User: The target is bacterial holo-[acyl-carrier-protein] synthase: MVRGSGIDIVEIKKLDRAVKRWGDVFLKRVYTAKELAYSRSKRHPLQHLAARFAAKEAIFKALGNSPKLNFRDIEIINDVNGRPFCRIKNRKTSIALSLSHTDHYAVASAIL

The starting minibinder is: ESKAEKTLRKLIKKAEEAKENGASKEELKELEDKVFNFARIAIERLEASPDYSAEPIRTIYRLLLDFYPDFDDDDFFD

All structures and binding outcomes here are computed predictions, not laboratory measurements.

The first variant is A54D. In binder helix 3, A54 shares a backbone hydrogen bond with target P67. What happens?

Advisor: A54D is predicted to diminish binding, and no reliable bound structure emerges. A charged side chain may fit poorly against this target loop. The starting design remains the template, the best design so far, on which the next variant is built.

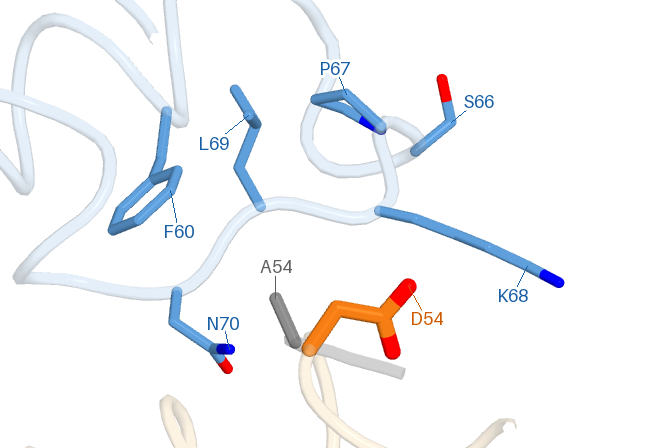
A54D near target P67, K68 and N70, with the old side chain gray, the new one orange and target residues blue. Throughout, dashed lines are the polar contacts of just the one model drawn; some don't hold up in repeat predictions, and the text doesn't count them.

User: What about D70F, at a binder loop residue with no steady target contact?

Advisor: Predicted binding diminishes, so the template stays. The complex cannot be modelled confidently, and the contacts offer no explanation.

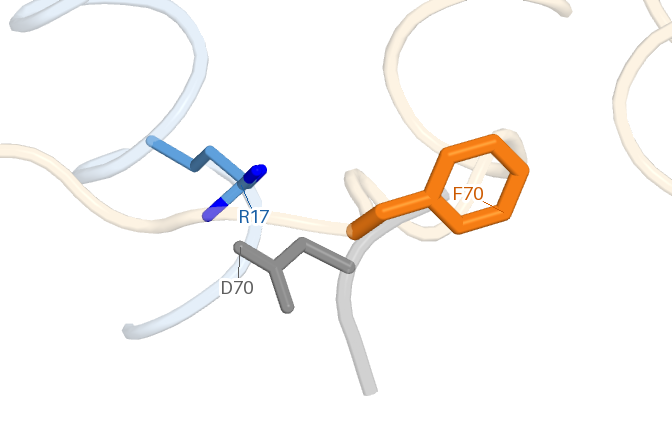
D70F laid onto the earlier design's pose, near target R17.

User: In binder helix 2, F36 rests against target R21 and W22. What does F36E do?

Advisor: Predicted binding is about the same, and the template is kept. E36 gives up W22 but forms a salt bridge with target R21, which may offset the lost aromatic packing.

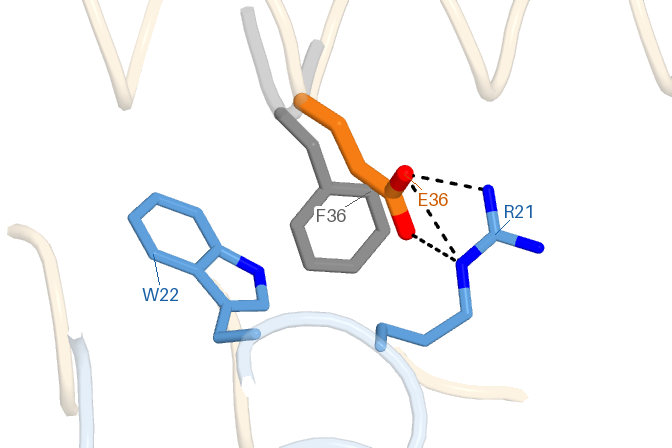
F36E beside target R21 and W22.

User: And R62Y+D70V? Binder R62 forms a salt bridge with target D8, while D70 has no steady partner.

Advisor: The pair is predicted to diminish binding and is dropped. No dependable pose results. Losing the salt bridge could matter, but neither mutation is tested alone.

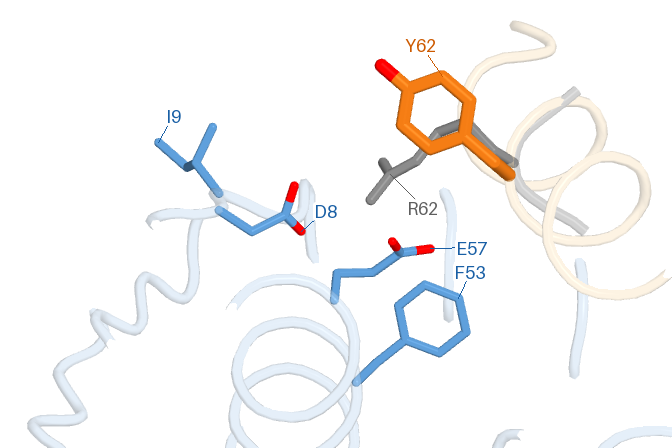
R62Y near target D8, I9, F53 and E57.

User: Binder R58 pairs with target E57 and lies against target F60 and F71. How does R58Y fare?

Advisor: It diminishes predicted binding and leaves the binder's placement uncertain, so R58 stays. Tyrosine probably cannot replace arginine's combination of positive charge and a long, flexible stem.

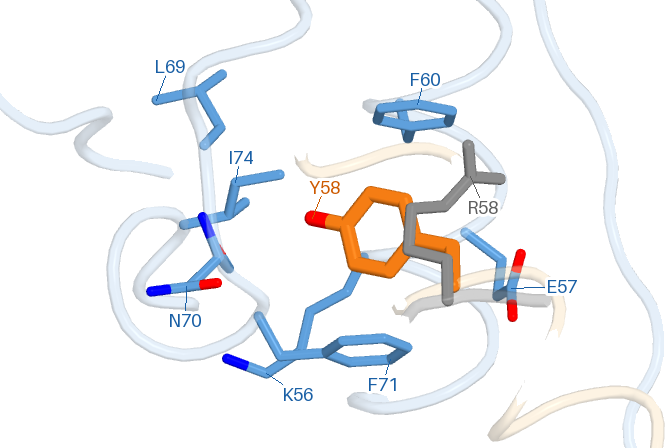
R58Y among target E57, F60 and F71.

User: What about E32V? E32, in binder helix 2, makes a salt bridge with target R17.

Advisor: E32V is predicted to boost binding and becomes the template. V32 has no steady target contact, but binder Y52 and R58 gain hydrogen bonds to target K68 and S66, while binder E44 loses its bridge to target R29. The benefit may be indirect, through better seating against the target loop.

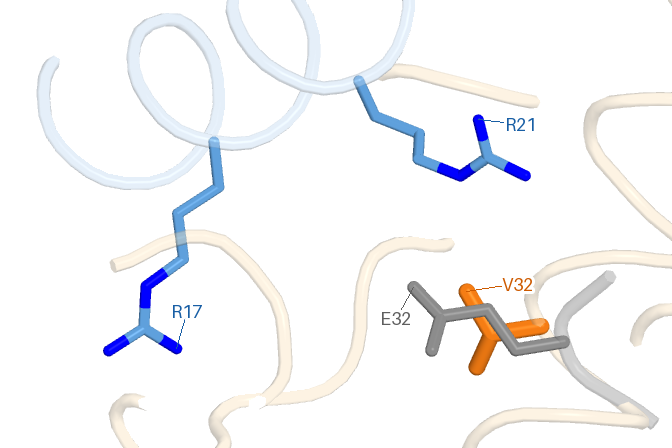
E32V near target R17 and R21.

User: Next is E47Y+R62N. Binder E47 pairs with target R29, and R62 now pairs with target D8 and E57.

Advisor: This variant is predicted to diminish binding sharply and is discarded. It yields no trustworthy complex. Removing salt bridges from two helices is a plausible cause, though each mutation's share is unknown.

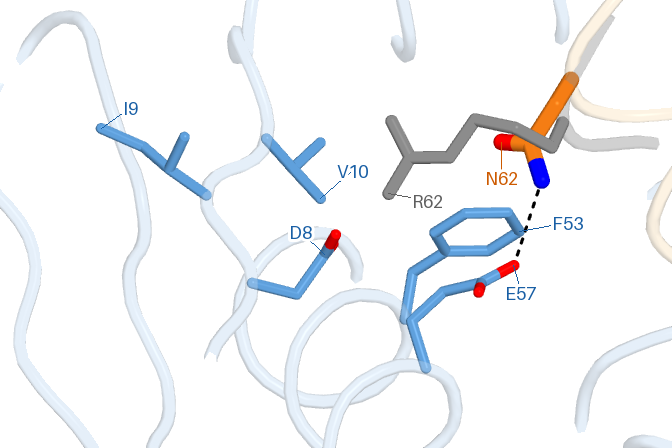
R62N near target D8, F53 and E57.

User: What does A54P do? Binder A54 has its backbone hydrogen bond with target P67 and touches target L69 and N70.

Advisor: Binding is predicted to diminish, so alanine stays. P54 contacts target K68, L69 and N70, but the hydrogen bond is gone and neighboring bonds rearrange. The likely reason is that proline has no backbone NH to donate.

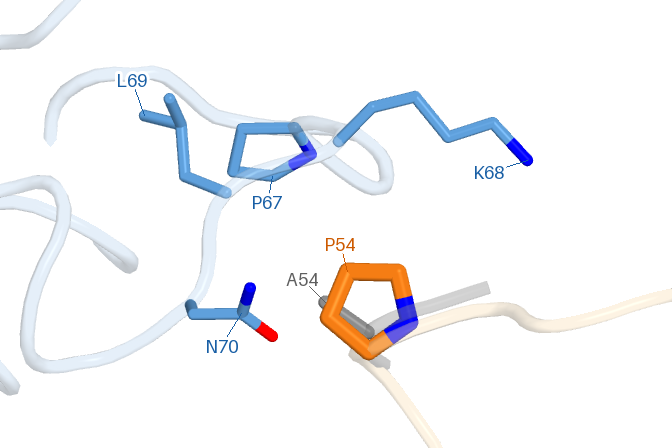
A54P beside the target loop from P67 to N70.

User: And F36R, replacing the binder ring that sits against target R21 and W22?

Advisor: It boosts predicted binding, making E32V+F36R the template. R36 still touches W22 and hydrogen-bonds to the backbone of R21. Binder V32 and V35 now reach target W22, and binder R40 meets target V25, although binder D33 loses its bridge to R21. Arginine may suit this spot because its stem packs while its tip donates a hydrogen bond.

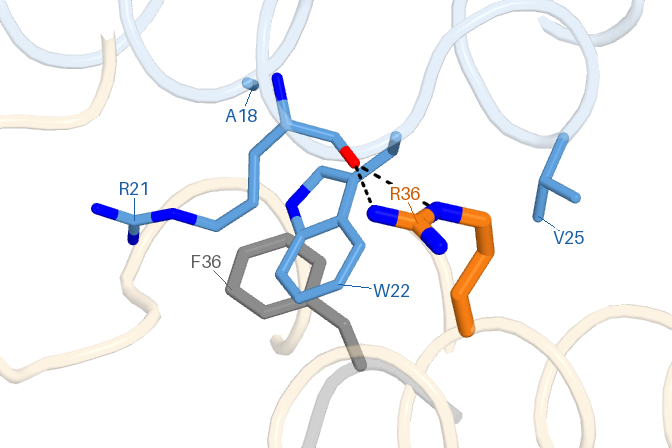
F36R with target A18, R21, W22 and V25.

User: How about I43L+Y61L? Binder I43 touches target R29, and Y61 touches target R29, V30 and F71.

Advisor: Together they are predicted to boost binding, and both join the template. L43 keeps R29, while L61 retains the tyrosine's partners and adds target F26. Leucine may fit this largely hydrophobic patch better, but the gain cannot be assigned to either mutation alone.

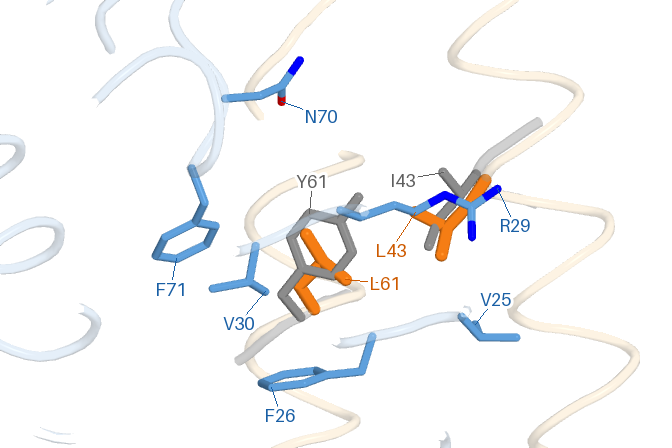
I43L+Y61L with target F26, R29, V30 and F71.

User: Binder L64 leans on target W22 and makes a backbone hydrogen bond to it. What about L64I?

Advisor: The swap is predicted to diminish binding, so L64 is retained. I64 touches target W22 and F26, but the hydrogen bond disappears and binder L61 loses F26. Branching closer to the backbone may disturb the local fit.

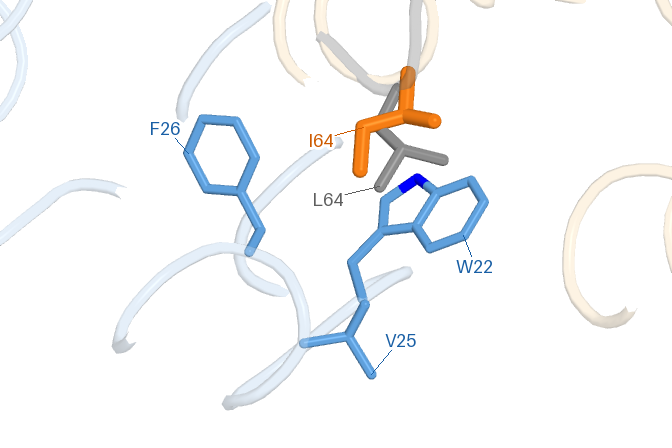
L64I beside target W22, V25 and F26.

User: What follows from Y68A, where the binder's loop tyrosine contacts target R17?

Advisor: Predicted binding holds about steady, and the template is unchanged. A68 touches target R17 and A18, while binder F67 loses its hold on target R21. The large ring at 68 appears dispensable.

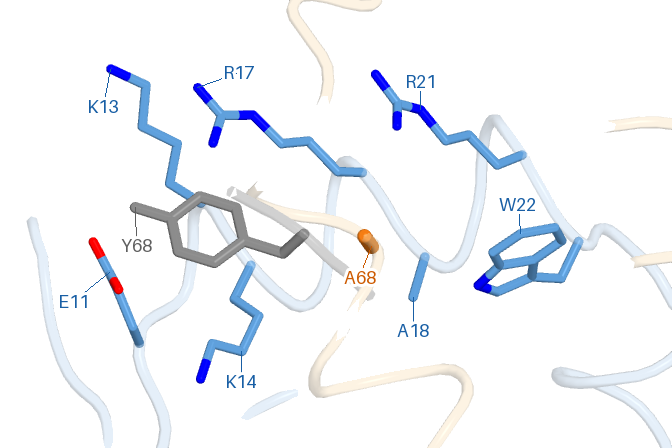
Y68A near target K14, R17, A18 and R21.

User: And F67Y+F77L? Binder F67 contacts target R21 and W22, with a backbone hydrogen bond to R21, and F77 also touches R21.

Advisor: Predicted binding diminishes greatly, so neither is kept. The binder shifts, placing Y67 against target N70 and leaving L77 without a steady partner. The added hydroxyl, the lost ring at 77, or both may unsettle the packing around R21 and W22.

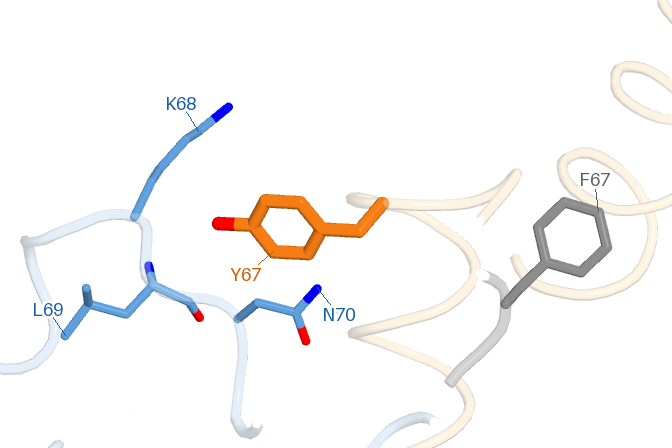
F67Y near target K68, L69 and N70, with the old binder laid onto the new pose.

User: What about D33N+A54P? Binder D33 now has no steady contact, and A54 touches target K68 and L69.

Advisor: Little change in binding is predicted, and the template stands. N33 stays unengaged, while P54 adds target N70. In this template A54 already lacks the hydrogen bond to target P67, so proline probably has less to disrupt.

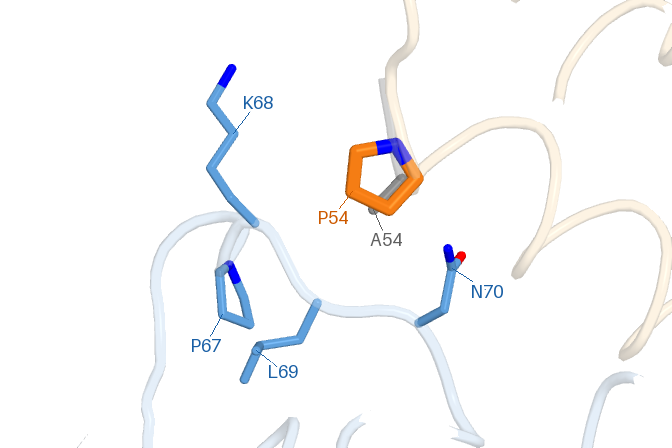
A54P with target P67, K68, L69 and N70.

User: How does A54P+F71V compare? A54 touches target K68 and L69, and the binder's own F71 only grazes target R21.

Advisor: Predicted binding is comparable, and neither mutation is adopted. P54 again adds target N70, and V71 merely brushes R21, suggesting that this binder position contributes little.

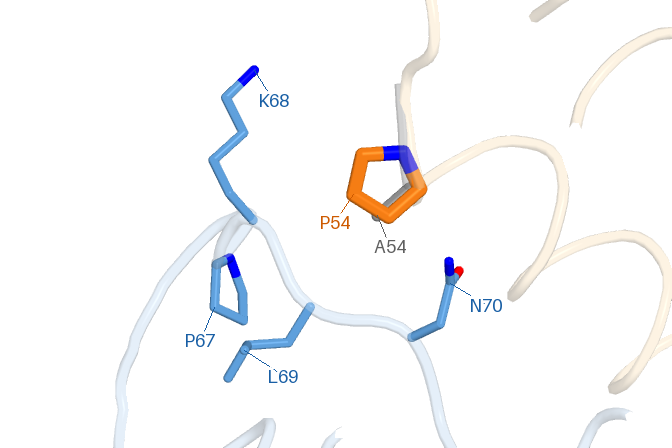
A54P alongside target residues P67 to N70.

User: What does L64E do to the binder leucine that packs and hydrogen-bonds with target W22?

Advisor: It is predicted to diminish binding severely, so leucine stays. No convincing bound arrangement is found. Burying a carboxylate against the tryptophan is probably costly.

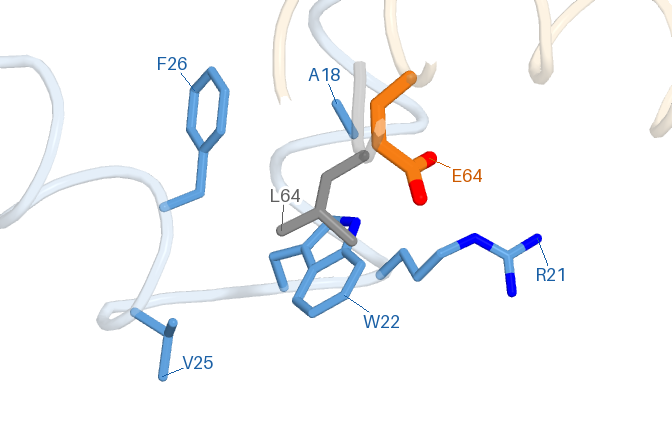
L64E near target R21, W22, V25 and F26.

User: And A54P alone on this template, where A54 rests on target K68 and L69?

Advisor: Predicted binding is essentially unchanged, and A54 is kept. P54 holds both contacts and adds target N70. This supports the idea that proline costs something only when there is a backbone hydrogen bond to lose.

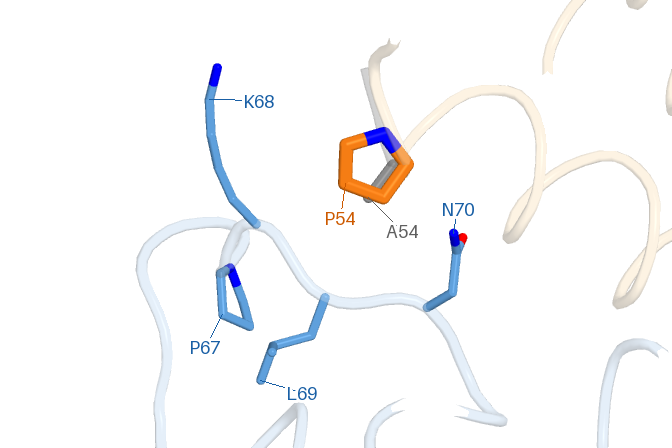
A54P next to target P67, K68, L69 and N70.

User: What about D72N, at a binder loop residue with no lasting target contact?

Advisor: The prediction shows no real change in binding, so the template stays. N72 also lacks a steady partner, which likely explains why the charge matters little.

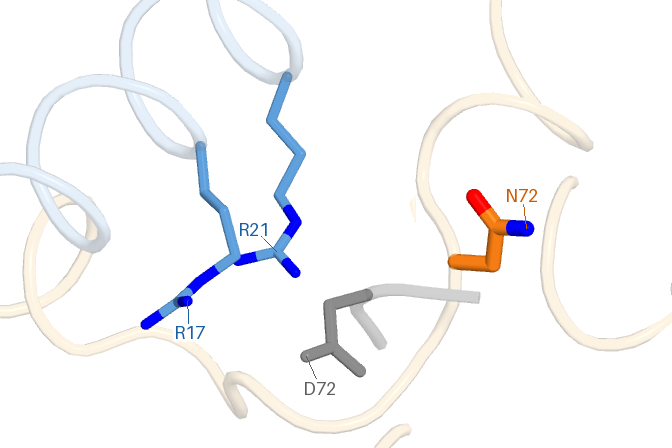
D72N with target R17 and R21.

User: Which design is best overall, and what does this target want?

Advisor: The best carries E32V+F36R+I43L+Y61L and is predicted to bind far better than the start, with a confidently modelled interface: ESKAEKTLRKLIKKAEEAKENGASKEELKELVDKVRNFARIALERLEASPDYSAEPIRTILRLLLDFYPDFDDDDFFD

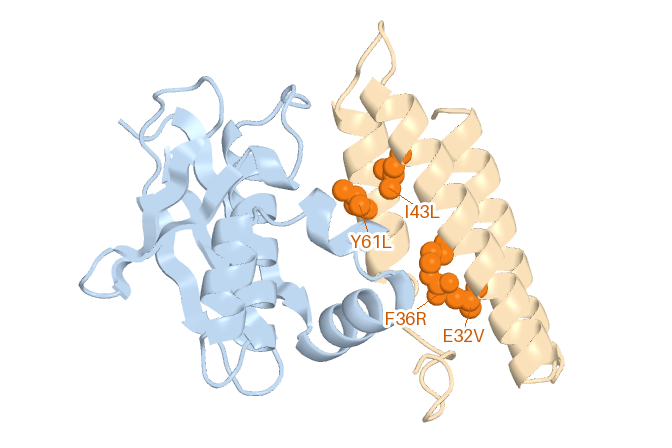
The final complex, with the target pale blue, the binder pale orange and the side chains of E32V+F36R+I43L+Y61L as orange spheres.

The predictions favor a hydrophobic face on binder helix 3: L61 against target F26, V30 and F71, L64 against target W22, and L65 against target L15, F26 and F53. They also favor surrounding W22 with binder V32, V35, R36 and F67, the last two also hydrogen-bonding to target R21.

Around that center, they favor complementary charges, with binder E47, R62 and D66 facing target R29, E57 and K14, respectively. Binder position 58 suits arginine, which packs against target F60 and F71 and bonds to the backbone of the nearby loop.

They disfavor glutamate or isoleucine at binder position 64, tyrosine at 58, phenylalanine at 70 and aspartate at 54, as well as proline at 54 when its backbone bonds to the target. Paired mutations that remove R62, or both F67 and F77, also fare poorly. Binder positions 33, 68, 71 and 72 tolerate the mutations tried, without a predicted gain.